# Substitutions in a nanobody against a MazF family regulator

The target is a MazF family transcriptional regulator from Gammaproteobacteria.

Target sequence: MGALTTGQVVVLPFPFSDLTQNKSRPALLLANAERGDWVACQITSRAYTDIRAIEINNDNFIDGSLHCVSYARVGKLFTAHESLFSGIVGKLGEEKLNEIKSAVISLLQNTNDTSL

Starting nanobody, numbered sequentially like the target: EVQLQESGGGLVQAGGSLRLSCAASGSTKYIFRWGWYRQAPGKQREVVAVIWKGDRTIYVDSVKGRFTISRDNAKNTVYLQMNSLKPEDTAVYYCNVDIVLADDKEEWGKGTLVTVSS

Co-folded model of the target and the binder:
């Protein structure tokens, strides 16, 4: 796999421990956590009731795409090693990436989110 | 939409070989995981082998060293090479994929019967 960067949308198995029921799930790379680890957030096809979800559409990609309108679940952060990534589906443009990062930062600081 | 068509099942004597194929058609761009499953009479469906894009593979212990899962990306086809077949391998074999961003959606083939005679 080529060099990874923040803003890429990768595909990985989820849940990691269930060989018979795991699914291909997309995730947005938010930060390099060194030694092949990445901080990421879940991307889903539905916002459900998540008031923090940030919409991603195909205009937000500078490369690649997802097959439908999707949502970055900024409260669903996790760390994963790059060896789990089965591929890259695209990369978000800087404006959308910064919007999502700002929402994550606001969540961590327990402050009002100006973009939501 | 993704459609799956399986082929290659049949009757074979113990010790023989079969190669199963599963051709995917439709919107295959977002498939990153392919699997073979089997269901013997009166048993629950079980995983046999899984292959991920990038060629990471997973096998159930009972088939390791005898079965090989592989892909032909140009043909959108996944294969299961089954060697040294045993009567306990008798089952309906199913192909399965999941579609990235269809969180609960997966596609299954109709199954192909493999019968291994002693």

Every structure and binding outcome here is a computed prediction, and nothing has been measured.

## Tyr30His/Arg56Lys/Ala102Val/Asp103Gly

Binder Tyr30, in CDR1, hydrogen-bonds to target Ser65 and lies against Leu66 and His67. Binder Arg56 (CDR2), Ala102 and Asp103 (CDR3) only graze the target.

The variant is a much poorer predicted binder than the starting design and has no reliable placement. Histidine may be too short to replace tyrosine, but any of the substitutions could be responsible.

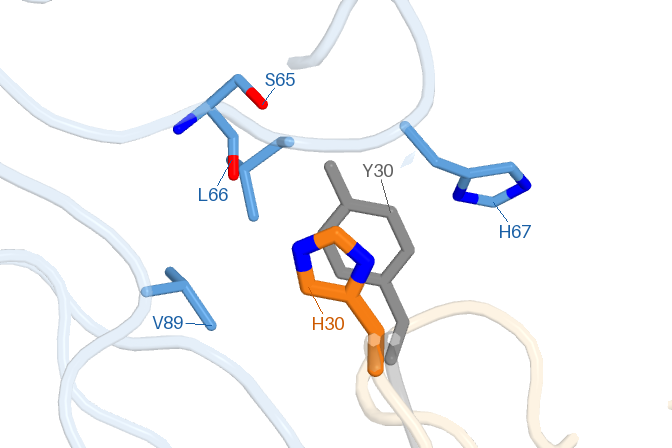
Tyr30His, overlaid on the earlier pose, near target Ser65, Leu66 and His67, with the old side chain gray, the new one orange and target residues blue. The close-ups each come from a single predicted structure, whose polar contacts are dashed; a bond that most other predictions lack is treated as absent in the text.

## Tyr30Arg/Arg33Leu/Lys53Asn/Arg56Gly

Besides Tyr30 and Arg56, this variant alters binder Arg33 (CDR1), which hydrogen-bonds to target Asn22, and Lys53 (CDR2), which brushes target Ser86.

Together the substitutions are predicted to impair binding severely, leaving no credible complex. Arginine lacks tyrosine's aromatic ring and leucine has no side-chain hydrogen-bond donor, though neither loss is tested alone.

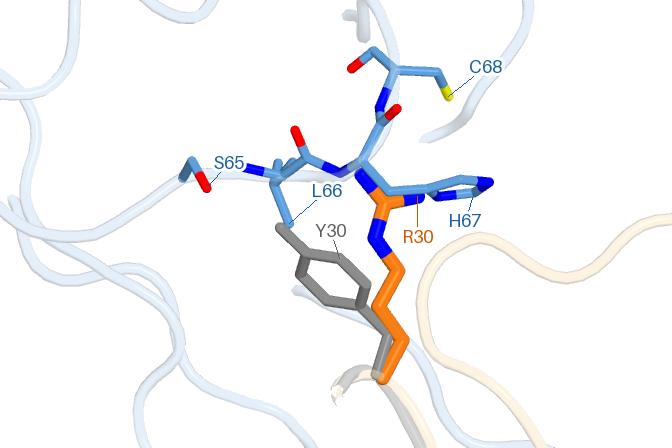
Tyr30Arg, overlaid on the earlier pose, beside target Ser65 to Cys68.

## Ile58Asn

Binder Ile58, in CDR2, rests against Leu19 in a target loop.

Predicted binding is essentially unchanged, and the starting sequence remains the working design. Asparagine still meets Leu19, while binder Asp98 loses its packing against target Lys23. The Leu19 contact apparently does not require a hydrophobic partner.

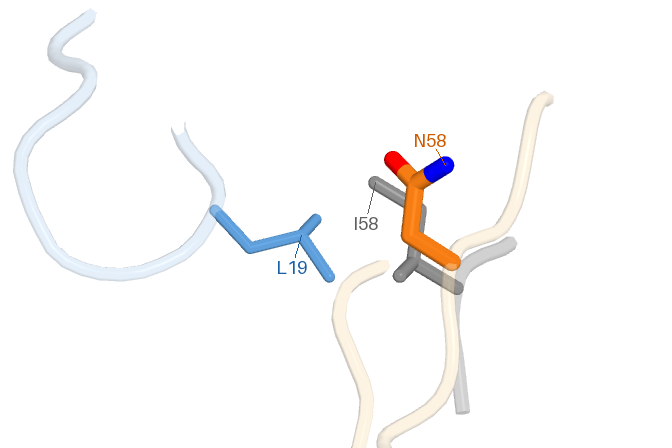
Ile58Asn beside target Leu19.

## Asp104Ser

Binder Asp104, in CDR3, makes only glancing contact with target Lys23.

With serine here, the nanobody is expected to be a far weaker binder, and its position becomes uncertain. So faint a contact does not explain the loss. The negative charge may matter over a longer range, since this part of the target is basic.

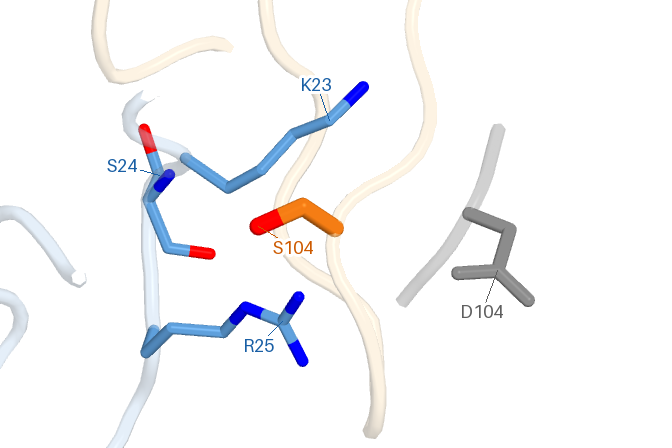
Asp104Ser, overlaid on the earlier pose, near target Lys23, Ser24 and Arg25.

## Phe32Thr/Trp52Thr/Ile58Phe/Asp103Tyr

Binder Phe32 (CDR1) covers target Val11, Ser86, Gly87 and Val89, and binder Trp52 (CDR2) covers target Leu12, Pro13 and Ser24. The binder's Ile58 meets target Leu19, and its Asp103 grazes target Ser45.

This combination is a far poorer predicted binder, without a dependable pose. Threonine probably cannot cover these largely nonpolar strand surfaces as broad rings do, although the new aromatics at 58 and 103 may also contribute.

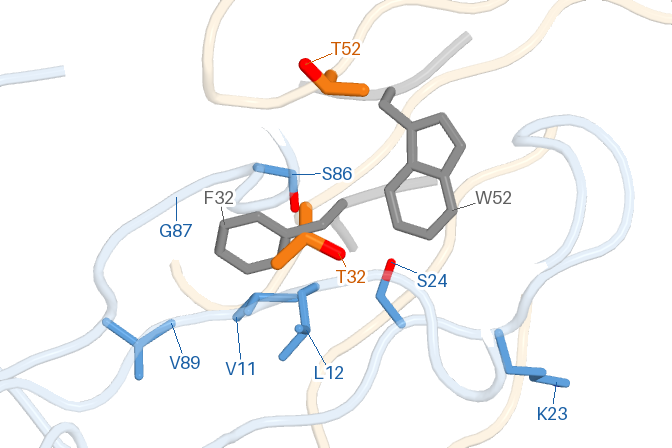
Phe32Thr and Trp52Thr with target Val11, Leu12, Ser24 and Val89 among their neighbors.

## Leu101Gly

Binder Leu101, in CDR3, sits against target Pro26, Ile43, Thr44, Ser45, Leu66 and Cys68.

The substitution is predicted to improve binding, and the variant becomes the working design. Glycine only skims the surface, but binder Asp103 now lies against target Thr44 and hydrogen-bonds through its backbone to Ser45. Binder Tyr30 trades its bond to the target's Ser65 backbone for one to the Leu66 backbone. Removing the side chain probably gives CDR3 the room or flexibility to settle more favorably. A residue with many contacts can still be holding its neighbors away.

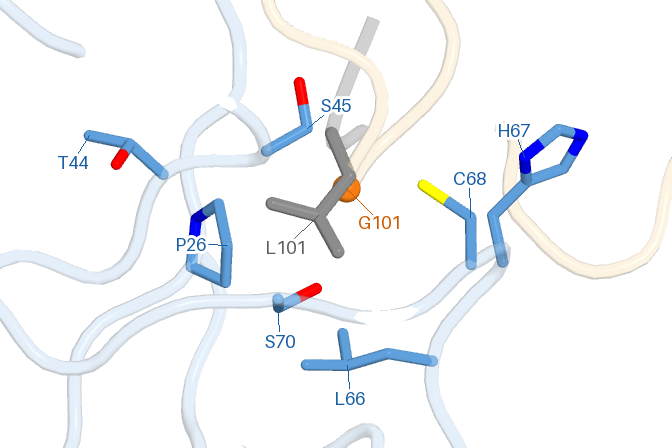
Leu101Gly among target Pro26, Thr44, Ser45, Leu66 and Cys68.

## Lys53Leu

Binder Lys53 lies at the fringe of the interface, in light contact with target Ser86.

Leucine makes a much poorer predicted binder than the working design, and no convincing complex forms. The contacts offer little explanation, though a branched, nonpolar side chain may suit this edge less well than a flexible, charged one.

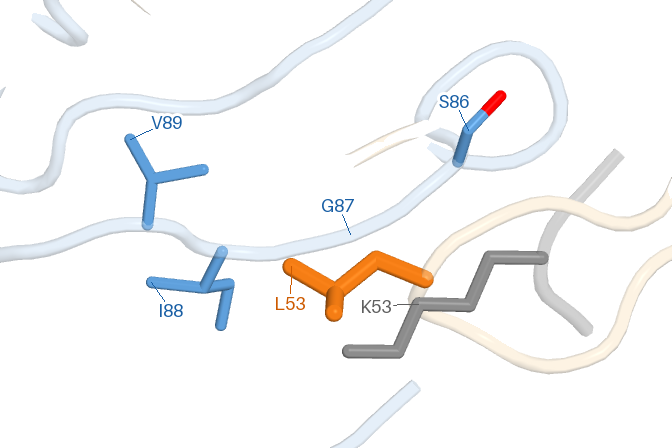
Lys53Leu beside target Ser86 to Val89.

## Ile99Leu

Binder Ile99, in CDR3, leans on target His67.

The exchange is predicted to impair binding sharply, with no trustworthy pose. Since the two residues are isomers, shape is the likely cause. Isoleucine branches next to the backbone and favors an extended chain, which may help hold CDR3 in position.

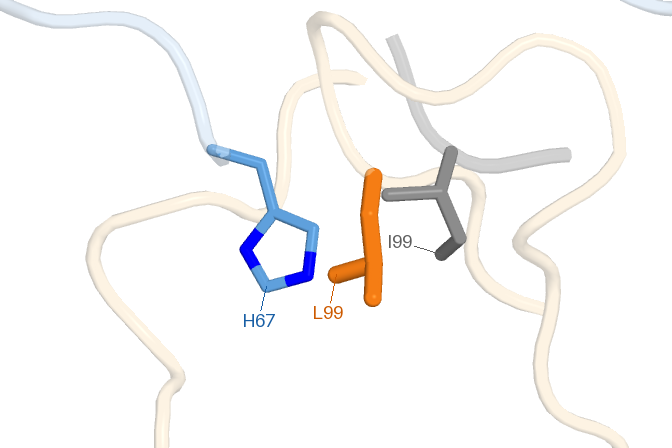
Ile99Leu beside target His67.

## Tyr30Glu/Arg33Val/Ile58Pro/Gly101Arg

In the working design, binder Tyr30 engages target Ser65 to His67, and binder Arg33 hydrogen-bonds to the target backbone at Thr20 and Asn22. The binder's Ile58 meets target Leu19, while its Gly101 passes close to target Pro26 and Cys68.

A far weaker binder is expected, and the complex is ill defined. Plausible causes include the lost ring, the lost hydrogen bonds, proline's constraint on the backbone and renewed bulk at 101, but they cannot be separated.

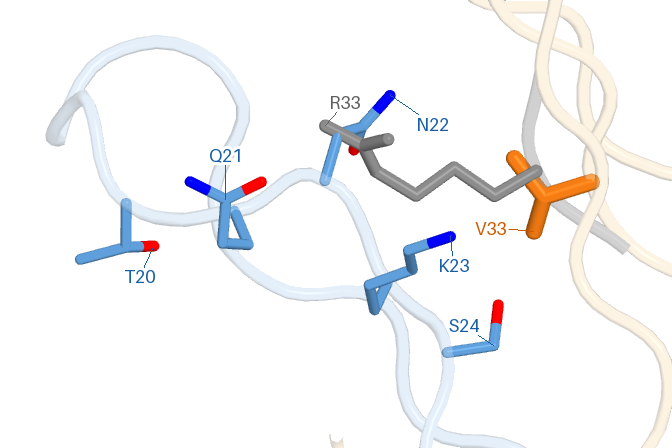
Arg33Val alongside target Thr20 to Ser24.

## Asp104Leu

Binder Asp104 now forms a salt bridge with target Arg46.

Leucine is predicted to impair binding greatly, and the nanobody finds no settled position. Leucine cannot pair with arginine. Serine also fared badly before this bridge appeared, so the acid probably serves the wider basic patch, or the loop's shape, as well.

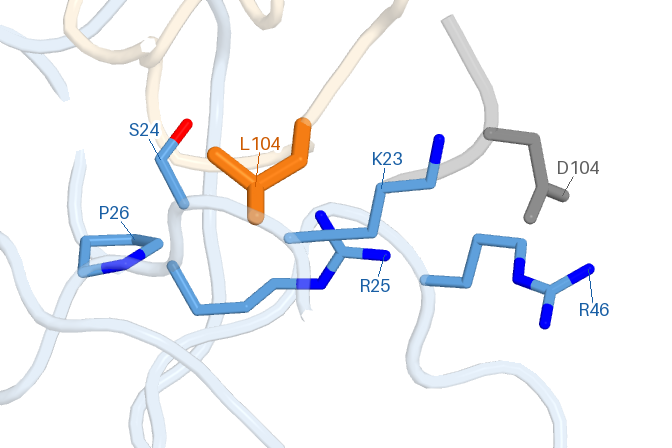
Asp104Leu, overlaid on the earlier pose, near target Lys23, Arg25 and Arg46.

## Lys29Asn/Ile58Asn/Ala102Asn/Asp103Glu

Binder Lys29 (CDR1) hydrogen-bonds to target Ser65, and binder Ile58 meets target Leu19. The binder's Ala102 brushes target Ser45 and His67, while its Asp103 engages target Arg25, Thr44 and Ser45, largely through backbone hydrogen bonds.

This variant is a better predicted binder and takes over as the working design. Binder Asn29 has no lasting target contact, and Asn58 stays against target Leu19. Binder Asn102 hydrogen-bonds to target His67 and also rests on Cys68. Binder Glu103 gains a hydrogen bond to target Thr44 and a salt bridge with Arg46, plausibly through its extra methylene of reach. Elsewhere, binder Arg56 gains a hydrogen bond to target Ser86, and binder Arg33 settles against target Asn22.

Ile58Asn was neutral alone, and the new contacts point toward CDR3, but no single substitution can be credited.

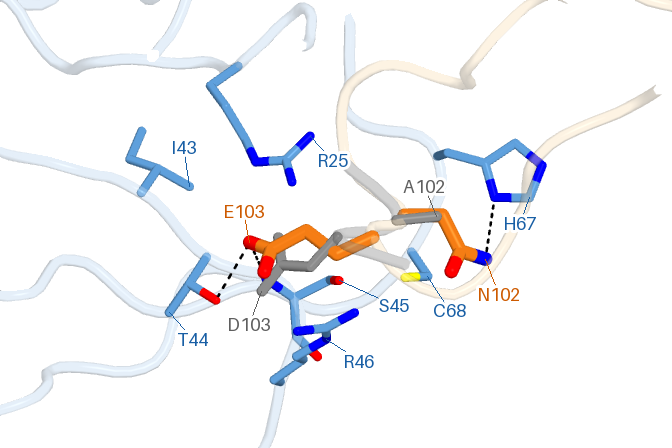
Asp103Glu and Ala102Asn with target Arg25, Thr44, Arg46, His67 and Cys68.

## Lys53Val

Binder Lys53 still only brushes target Ser86.

Valine yields a much poorer predicted binder than the working design. The nanobody adopts a different pose, with its Val53 against target Leu66 and His67. As with leucine, this suggests that a nonpolar residue here disfavors the original arrangement, for reasons lysine's contacts do not reveal.

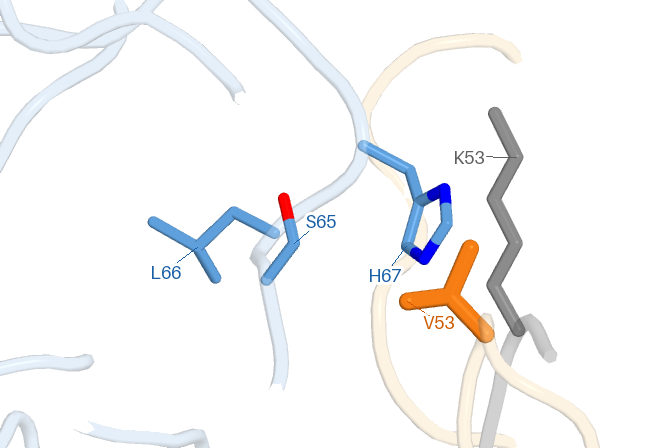
Lys53Val near target Ser65, Leu66 and His67, with the old binder overlaid on the new pose.

## Phe32Ala/Asp98Ser/Val100Trp/Lys105Tyr

Binder Phe32 covers the target patch around Val11 and Val89. In CDR3, Asp98 hydrogen-bonds to target Ser24 and pairs with Arg25, Val100 fits against target Val11, Ser24 and Pro26, and Lys105 lies on target His67.

The set is predicted to impair binding heavily, and no reliable pose emerges. It removes a ring and a charge pair while putting tryptophan in a space that valine occupies, and any of these might suffice.

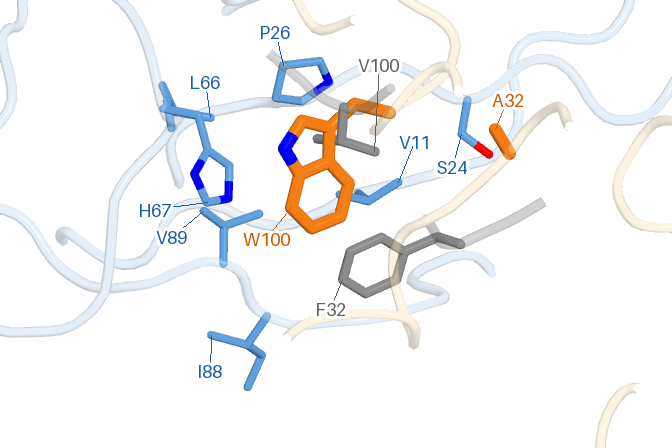
Val100Trp and Phe32Ala near target Val11, Ser24, Pro26 and Val89.

## Tyr30Leu/Arg33Ile/Val100Phe/Asn102Val

The binder's Tyr30, Arg33 and Asn102 hydrogen-bond to the target around Ser65, Asn22 and His67, respectively. Its Val100 sits against target Val11, Ser24 and Pro26.

The resulting nanobody is expected to be a much weaker binder, with no clear placement. Nonpolar side chains cannot supply those hydrogen bonds, and phenylalanine may crowd position 100, but their shares of the loss are unknown.

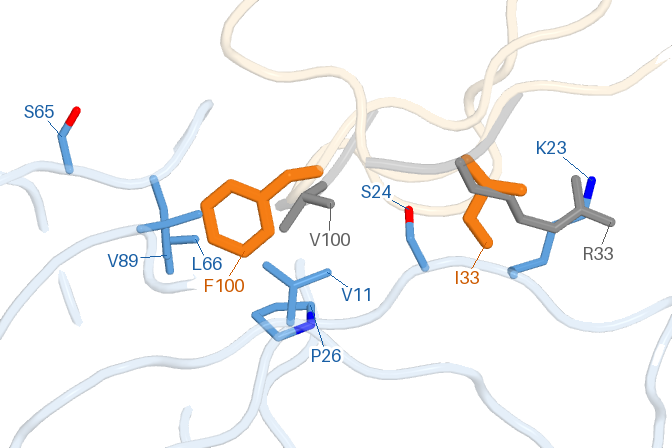
Val100Phe and Arg33Ile, overlaid on the earlier pose, near target Val11, Lys23, Ser24 and Pro26.

## Glu103Tyr

Binder Glu103 lies against target Arg25, hydrogen-bonds to Thr44 and forms a salt bridge with Arg46. Its backbone bonds to target Ser45 and Arg46.

Tyrosine gives a far poorer predicted binder. It still touches both arginines and keeps the backbone bond to Ser45, but the salt bridge and the hydrogen bonds to Thr44 and Arg46 disappear. Binder Asn102 also loses contact with target Cys68. A neutral ring seems unable to replace a carboxylate between these positive charges.

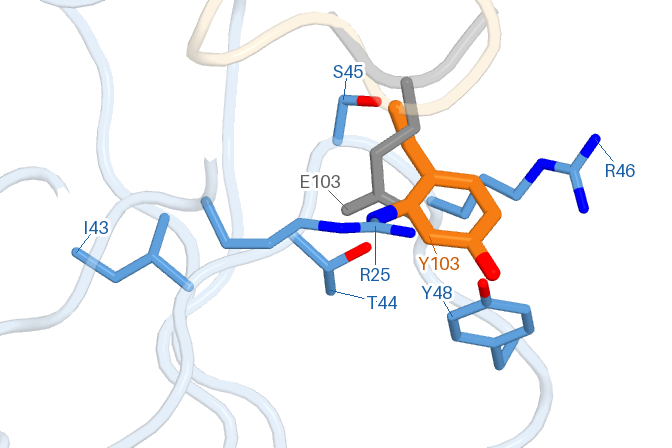
Glu103Tyr among target Arg25, Thr44, Ser45 and Arg46.

## Asp98Gln

Binder Asp98 touches target Lys23, hydrogen-bonds to both the side chain and backbone of Ser24, and forms a salt bridge with Arg25.

Glutamine is predicted to impair binding drastically, leaving the pose unresolved. Being neutral and longer, it probably forfeits both the charge pairing and the close fit to Ser24.

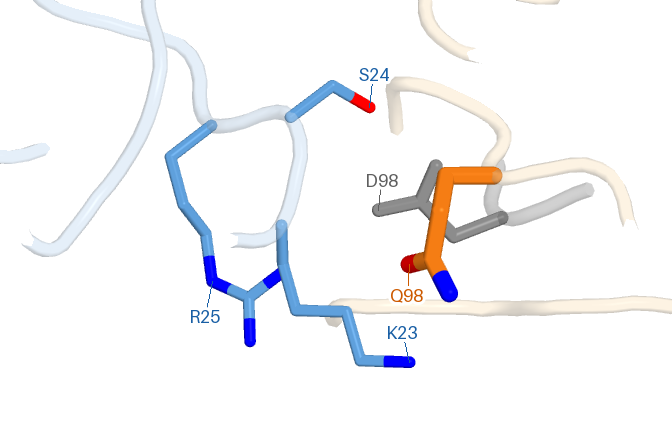
Asp98Gln, overlaid on the earlier pose, beside target Lys23, Ser24 and Arg25.

## The resulting design

The best design carries Lys29Asn/Ile58Asn/Leu101Gly/Ala102Asn/Asp103Glu. It is a far better predicted binder than the starting nanobody, although confidence in its modelled interface is only moderate.

Final sequence: EVQLQESGGGLVQAGGSLRLSCAASGSTNYIFRWGWYRQAPGKQREVVAVIWKGDRTNYVDSVKGRFTISRDNAKNTVYLQMNSLKPEDTAVYYCNVDIVGNEDKEEWGKGTLVTVSS

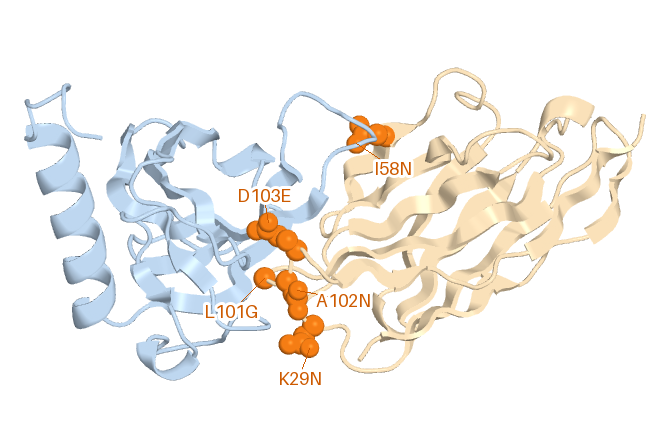
The whole final complex, with the target pale blue, the binder pale orange and side chains that differ from the start as orange spheres.

## What this target wants from a binder

The predictions favor an acidic CDR3 facing target Lys23, Arg25 and Arg46. Single substitutions support binder Asp98, Glu103 and Asp104, while Glu106, which pairs with target Lys23, is untested. The loop also appears to need isoleucine at 99 and does better with glycine than leucine at 101.

Binder Phe32, Trp52 and Val100 provide nonpolar cover for the target strands around Val11, Pro13, Pro26 and Val89. Binder Tyr30 and Asn102 hydrogen-bond to the target's Ser65 to His67 loop, and binder Arg33 to the loop around target Asn22. These preferences are less certain, because the positions change only in combination. Binder position 58 accepts either isoleucine or asparagine.

The predictions argue against neutralizing the CDR3 acids, replacing binder Lys53 with a nonpolar residue and, more tentatively, shrinking the aromatic side chains or adding bulk at 100 and 101.